Scientist: The target is a DUF1905 domain-containing protein from Actinomycetota, possibly just one domain of it: MPAPETPQSLAHTFTAPIQKDGAFATYVTVPDSAELLGTRRPVKVGGTIDGHPFNATLMPSGEGPHWLPLKIALCRLIGKDAAGVEVSVHLDQRLS

The starting design is a 64-residue minibinder: NELLREARKMFKRIRKYFKKGVRIFKLELSGRNYIVSFNRDDGEVYVLNEDNELIRTFKFSELQ

The two are predicted to dock like this:
Amino acid sequence: MPAPETPQSLAHTFTAPIQKDGAFATYVTVPDSAELLGTRRPVKVGGTIDGHPFNATLMPSGEGPHWLPLKIALCRLIGKDAAGVEVSVHLDQRLS
Amino acid sequence: NELLREARKMFKRIRKYFKKGVRIFKLELSGRNYIVSFNRDDGEVYVLNEDNELIRTFKFSELQ
């Protein structure tokens, strides 16, 4: 069986505006995620958003990068939930 | 049983939105919220819970 060649740690840092224009109530787009992850399938990740720890499943957008859905509780912790407001995202680990 | 009944309710809602051509939608069922996403490239349906955990995957063939 081939050993995994892709490391489990991530080092993907970006700022992105909160989006509300899709089926998700609140989300951000993760730039270059398909190239970073080598897939457009769902990928579970961990990291921080505005310094607050989170785990989430990055969801495929079909033809572009993944979407990162934001829970209401997380939006309350960071004090941000309006479209266009920027958050700072650090993806630290790929969990799946 | 109750688990099977719950799954059938979710499946009916997913089939409805699949037929509408929706890429992703929020589903409320029995007081719980889910996010359902369609991967039309791979023919798969993904269901996430409120903690953003992927809890189920279906093939499009299962939607008929």

How does it sit on the target?

Colleague: The structures and all effects on binding here are computed predictions, not measurements. The binder lays its sheet across the target's strands and loops. Binder Ile24 meets target Ala23, Phe24 and Trp67, while binder Ile35 also touches that phenylalanine. Binder Tyr46, Leu48 and Leu54 cover target Pro42, Thr57, Met59 and Pro60. At the edges, binder Asp42 and Glu44 form salt bridges with target Arg41, and binder Arg23 pairs with target Glu63.

Scientist: What happens when the binder takes the replacements R23Y and Y46W?

Colleague: Arg23 supplies that bridge to target Glu63, and Tyr46 rests against target Pro42 and Pro60. The mutant is predicted to be neutral, so the start remains the working design. Its placement on the target is too uncertain to say whether either new ring fits.

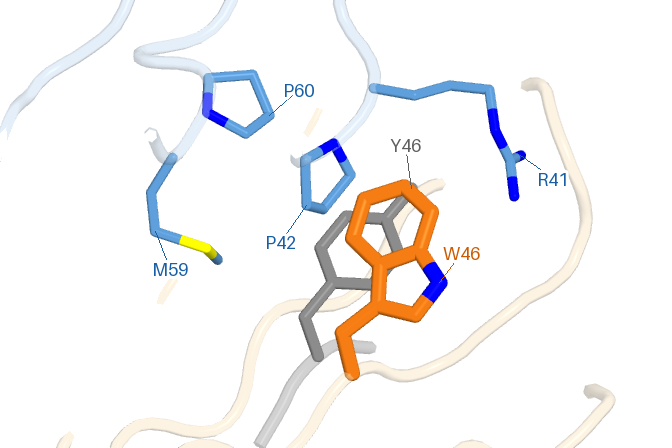
Y46W beside target Arg41, Pro42, Met59 and Pro60, with the old side chain gray, the new one orange and target residues blue. Only one of the repeated predictions is pictured each time, with dashes for its possible hydrogen bonds; the text counts only contacts that most of the models share.

Scientist: What about E53R with L54V?

Colleague: In this binder loop, Glu53 grazes target Thr57 and Leu54 leans on target Pro42. The pair is predicted to be deleterious and is left out. Without a reliable bound structure, the charge reversal and the shorter side chain remain equally possible causes.

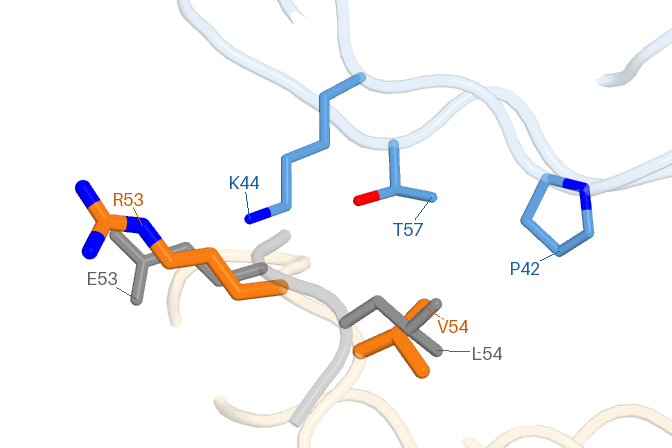
L54V and E53R near target Pro42, Lys44 and Thr57.

Scientist: And D42Y alone?

Colleague: Asp42 reaches from a binder loop to pair with target Arg41. Replacing it is predicted to be beneficial, and Tyr42 enters the working design. The tyrosine lies against target Arg40 and Arg41, and binder Asn39 gains a hydrogen bond to the backbone of target Arg40, though binder Asn52 loses its backbone bond to target Thr57. Arginine offers a flat head and a hydrocarbon stem, so covering it with a ring may be worth more than an exposed salt bridge.

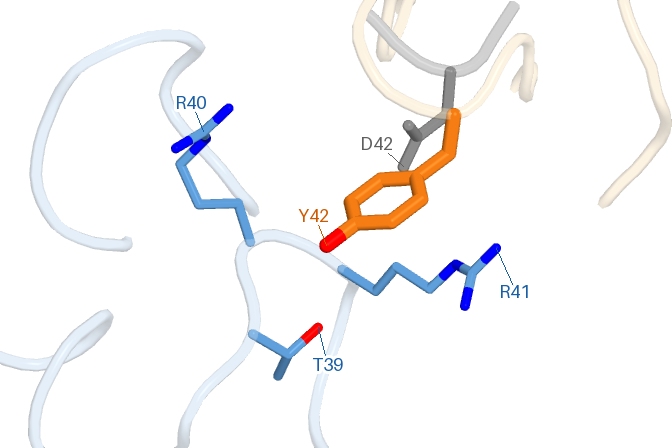
D42Y with target Thr39, Arg40 and Arg41.

Scientist: How do R23H and E44D fare on that background?

Colleague: Binder Arg23 now only brushes target Ser61 and Gly62, while Glu44 lies along target Arg41 and pairs with its charge. This mutant is predicted to be neutral and is not kept. His23 finds no lasting partner, but Asp44 preserves the salt bridge, which may be why the shorter acid is tolerated.

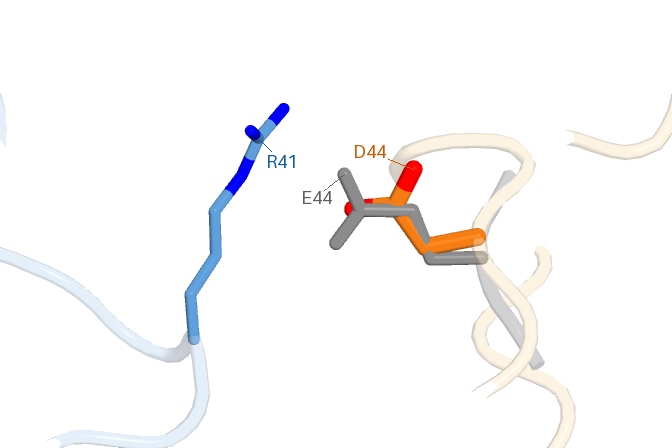
E44D beside target Arg41.

Scientist: Take R40F together with N52S.

Colleague: Both are in binder loops. The binder's own Arg40 has no stable contact with the target, and Asn52 touches target Phe24 and Pro69. The combination is predicted to be strongly beneficial, and both replacements carry forward. Yet Phe40 makes no lasting contact either, and Ser52 keeps only target Pro69. Elsewhere, binder Val22 settles against target Pro60, Ser61 and Gly62, while some contacts with target Ala23 and Phe24 disappear. A shift in seating may explain the gain, but neither replacement can be credited alone.

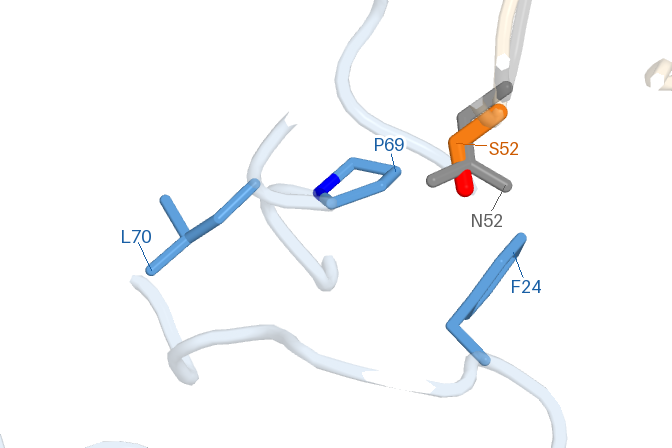
N52S near target Phe24, Pro69 and Leu70.

Scientist: What do I24R and Y42E do?

Colleague: Ile24, on the binder's first strand, contacts target Ala23 and Trp67, and Tyr42 covers target Arg40 and Arg41. Changing both is predicted to be deleterious, so the working design stands. Arg24 forms a salt bridge with target Asp21, hydrogen bonds to target Ser61 and still meets Trp67. Glu42 pairs with target Arg41 but no longer covers Arg40. The new polar contacts may not repay the lost packing and the cost of stripping water from charged groups.

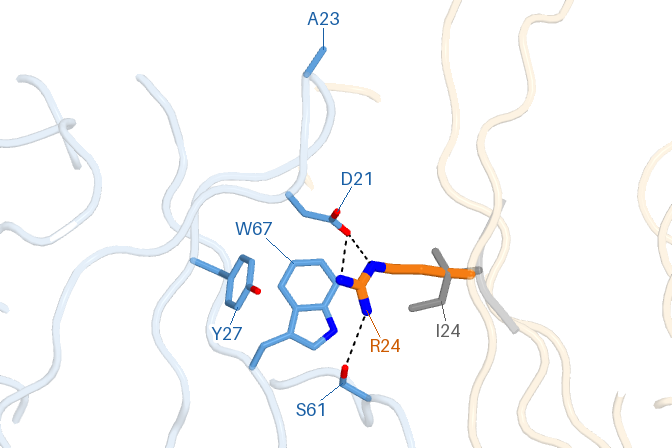
I24R among target Asp21, Ala23, Tyr27, Ser61 and Trp67.

Scientist: And R5K with S52L?

Colleague: Arg5 is in the binder's helix, with no regular target partner, and Ser52 touches target Pro69. The mutant is predicted to be beneficial and becomes the working design. Leu52 spans target Pro69 and Lys71, although binder Asp51 and Glu53 lose their hold on that lysine. Lys5 stays out of the interface, so leucine's larger nonpolar surface is the likelier cause, though the pairing leaves that unproven.

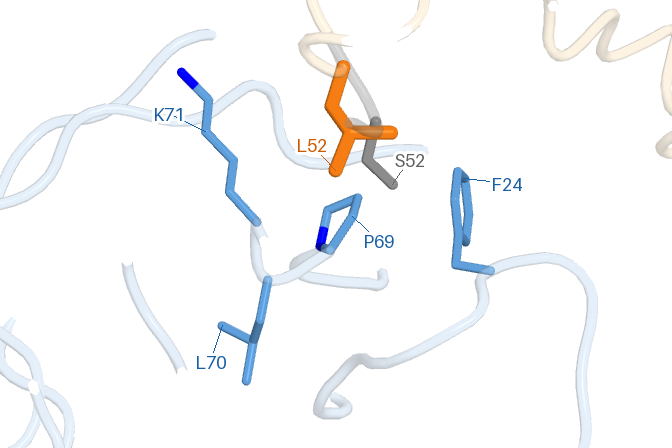
S52L with target Phe24, Pro69, Leu70 and Lys71.

Scientist: What about two methionines, I24M and L54M?

Colleague: Binder Ile24 currently nestles against target Ala23, Phe24 and Trp67, and Leu54 against target Pro42. Together the replacements are predicted to be strongly deleterious, and neither stays. The methionines keep those same partners, so the contacts don't explain the drop. Flexible, unbranched side chains might fill these spaces less snugly.

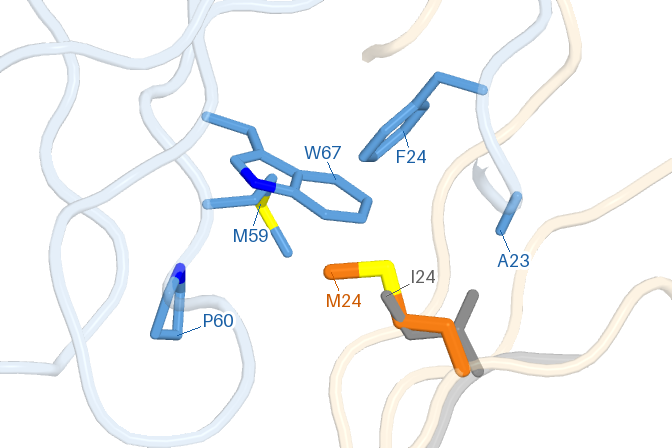
I24M among target Ala23, Phe24, Met59, Pro60 and Trp67.

Scientist: How does K16R with I24E compare?

Colleague: Lys16, in the binder's helix, has no persistent target contact, and Ile24 has the partners just described. This pair is predicted to be neutral, leaving the working design as it is. Arg16 remains uninvolved, and Glu24 keeps only target Ala23. That suggests isoleucine's contacts with the target's aromatic rings are not essential.

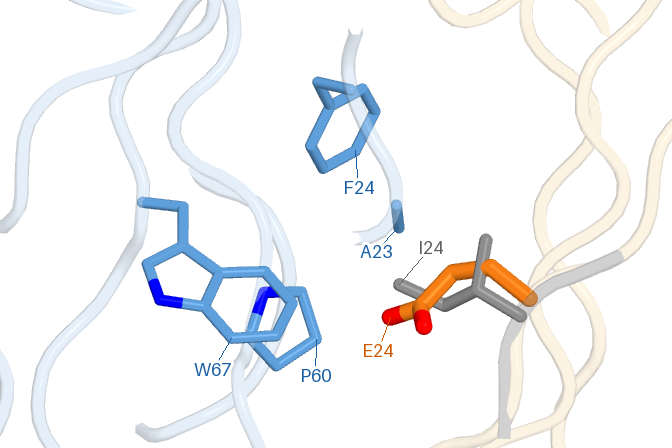
I24E near target Ala23, Phe24, Pro60 and Trp67.

Scientist: What does Y42E do by itself?

Colleague: It removes the binder ring lying across target Arg40 and Arg41. That is predicted to be deleterious, so tyrosine stays. Glu42 touches target Arg41 and forms a salt bridge with it, but gives up Arg40. As with the original aspartate, a complementary charge seems less useful here than broad contact with both arginines. This replacement could also account for the earlier result with I24R.

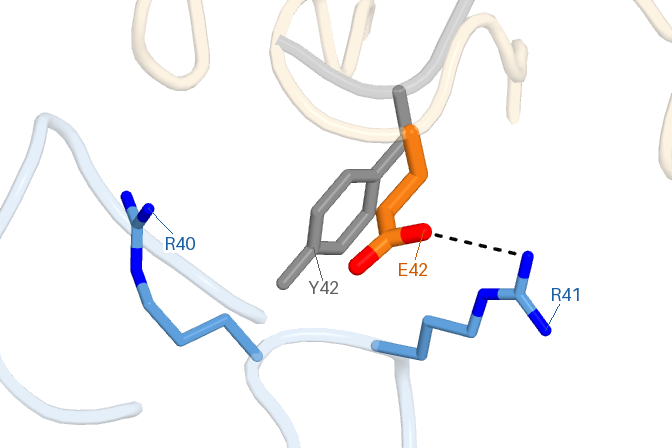
Y42E beside target Arg40 and Arg41.

Scientist: Consider I35V and N39E.

Colleague: On the binder's second strand, Ile35 presses against target Phe24, and Asn39 skims target Arg40 and Pro60. The effect is predicted to be deleterious, and both are set aside. Val35 scarcely reaches the phenylalanine, while Glu39 has only glancing contact with target Pro60 and Gly62. Either thinner nonpolar packing or an unpartnered charge could be responsible.

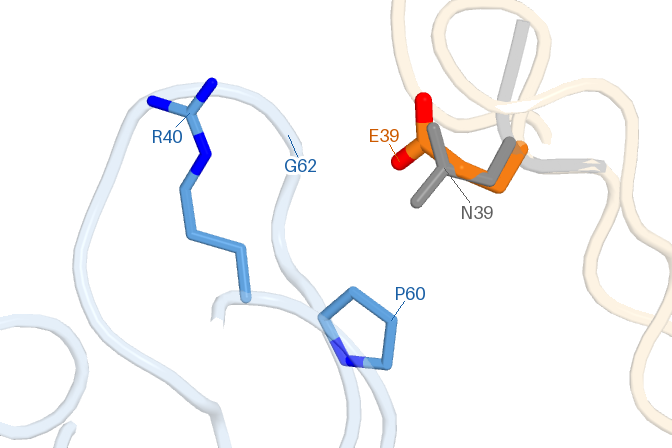
N39E near target Arg40, Pro60 and Gly62.

Scientist: What happens with Y46L and L52R?

Colleague: Tyr46, on the binder's third strand, covers target Pro42, Met59 and Pro60, and Leu52 meets target Pro69 and Lys71. The mutant is predicted to be strongly deleterious and is not adopted. Leu46 keeps the tyrosine's partners, but Arg52 loses target Lys71, perhaps through charge repulsion. Binder Tyr42, Glu44 and Leu54 also lose packing along target Arg40 to Pro42, so the ring at 46 may help seat its neighbours.

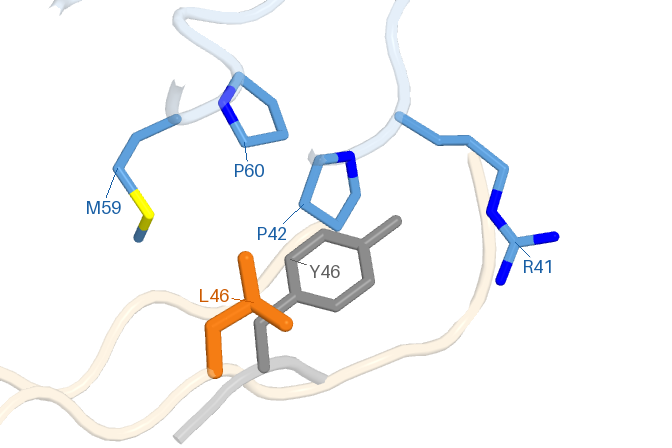
Y46L with target Arg41, Pro42, Met59 and Pro60.

Scientist: And the charge reversal E28R?

Colleague: Glu28 lies on the binder's first strand without consistently touching the target. The reversal is predicted to be neutral, and glutamate is retained. Arg28 finds no partner either, which probably explains why the charge matters little.

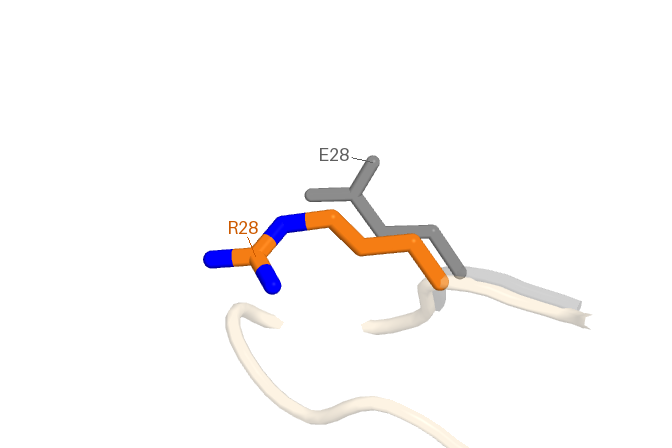
E28R, with no target residue close enough to be drawn.

Scientist: Suppose Y46L comes with D51T instead.

Colleague: Binder Tyr46 again starts on target Pro42, Met59 and Pro60, while Asp51, in a binder loop, just reaches target Lys71. This combination is predicted to be strongly deleterious, so nothing carries forward. Both new residues keep the old partners, but binder Val22 loses target Gly62 and Glu44 loses its packing against target Arg41. With Y46L shared by two large losses, leucine looks a poor substitute for the ring, although it never appears alone.

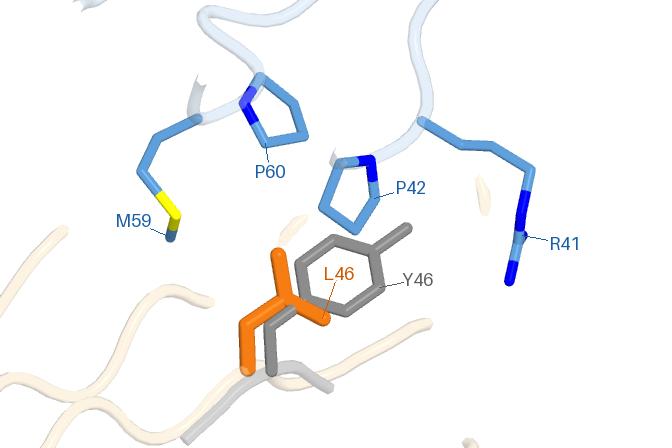
Y46L, from the mutant with D51T, near target Arg41, Pro42, Met59 and Pro60.

Scientist: What about V22T with Y46G?

Colleague: Val22, on the binder's first strand, fits against the target loop from Pro60 to Gly62, and Tyr46 holds the same patch as before. The pair is predicted to be deleterious, and the working design is unchanged. Gly46 loses steady contact with the target. Thr22 hydrogen bonds to that loop's backbone and touches target Trp67. Those bonds might partly offset the missing ring, but the effects cannot be separated.

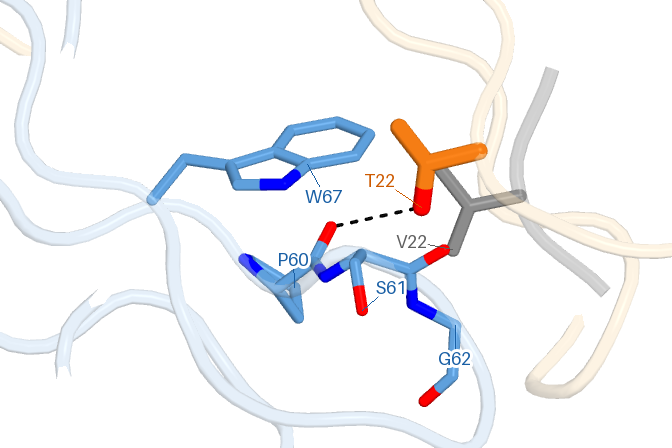
V22T beside target Pro60, Ser61, Gly62 and Trp67.

Scientist: How do S37F and D41N fare?

Colleague: Ser37, on the binder's second strand, makes faint contact with target Met59, and binder loop residue Asp41 has no settled partner. These replacements are predicted to be beneficial, and both join the working design. Phe37 nests against target Phe24, Met59 and Trp67, while Asn41 hydrogen bonds to target Glu63. The ring plausibly fills a hydrophobic gap, and the amide may suit an acidic neighbour better than another acid does. Either or both could contribute.

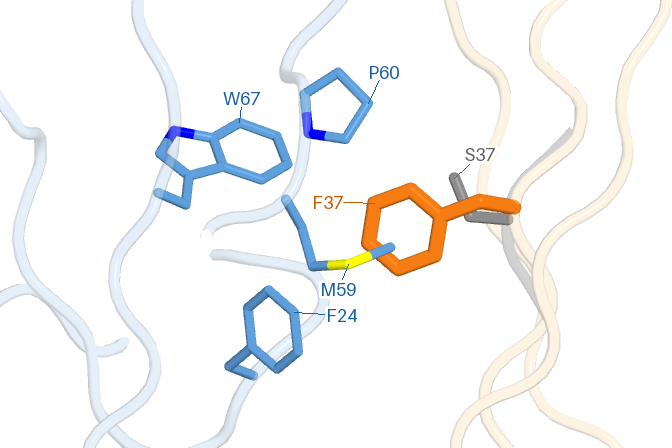
S37F among target Phe24, Met59, Pro60 and Trp67.

Scientist: And V22Y?

Colleague: Binder Val22 still sits against target Pro60, Ser61 and Gly62. Tyrosine there is predicted to be strongly deleterious, so valine remains. Tyr22 keeps target Ser61 but trades the other two for Ala23 and Trp67. Binder Ile24 loses target Trp67, Asn41 loses its bond to target Glu63, and Leu52 leaves target Phe24. The ring is probably too bulky for valine's place and disturbs the wider fit.

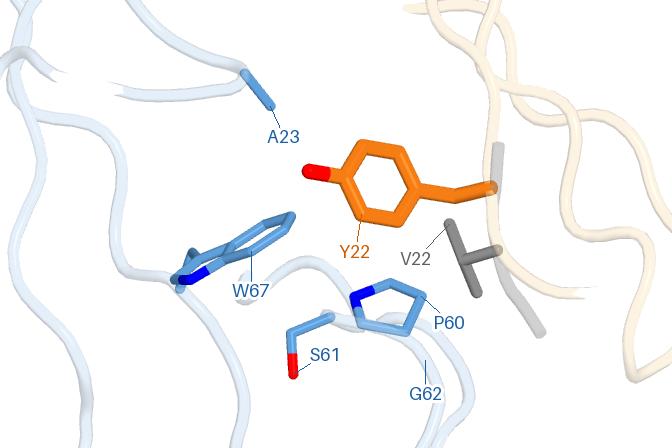
V22Y near target Ala23, Pro60, Ser61, Gly62 and Trp67.

Scientist: Which design comes out best overall?

Colleague: The one carrying R5K, S37F, R40F, D41N, D42Y and N52L relative to the start. Its interface is confidently modelled, and its predicted binding is far better: NELLKEARKMFKRIRKYFKKGVRIFKLELSGRNYIVFFNFNYGEVYVLNEDLELIRTFKFSELQ

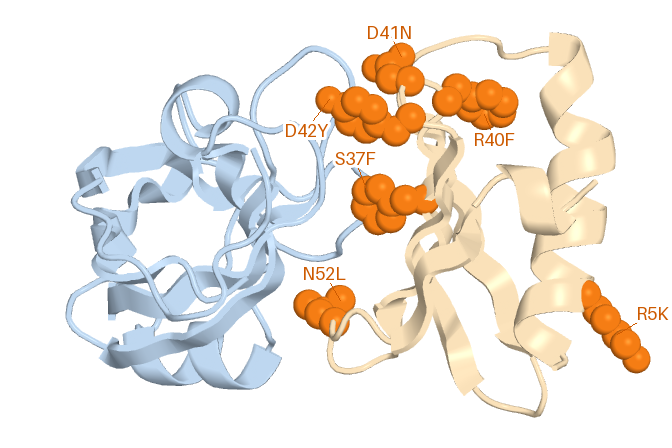
The whole final complex, with the target pale blue, the binder pale orange and side chains that differ from the start as orange spheres.

Scientist: So what does this target want from a binder?

Colleague: The predictions favor a sheet with an aromatic, hydrophobic centre. Binder Phe37 meets target Phe24, Met59 and Trp67, and binder Tyr46 covers target Pro42, Met59 and Pro60. The binder's branched Ile24, Ile35, Leu48 and Leu54 surround them, with some latitude at position 24, and its Leu52 extends the nonpolar surface to target Pro69 and Lys71.

At the rim, they favor a compact residue at binder position 22 against the target's Pro60 to Gly62 loop, and a ring at 42 across target Arg40 and Arg41. An acid at binder position 44 pairs with target Arg41, and a neutral hydrogen bond donor at 41 meets target Glu63.

The clearest things to avoid, because single replacements show them, are a bulky ring at binder position 22 and an acid at 42. Paired replacements also argue against shrinking Tyr46 and, less specifically, against methionines at both 24 and 54. On this surface, added salt bridges or hydrogen bonds do not reliably improve predicted binding when close packing is lost along the way.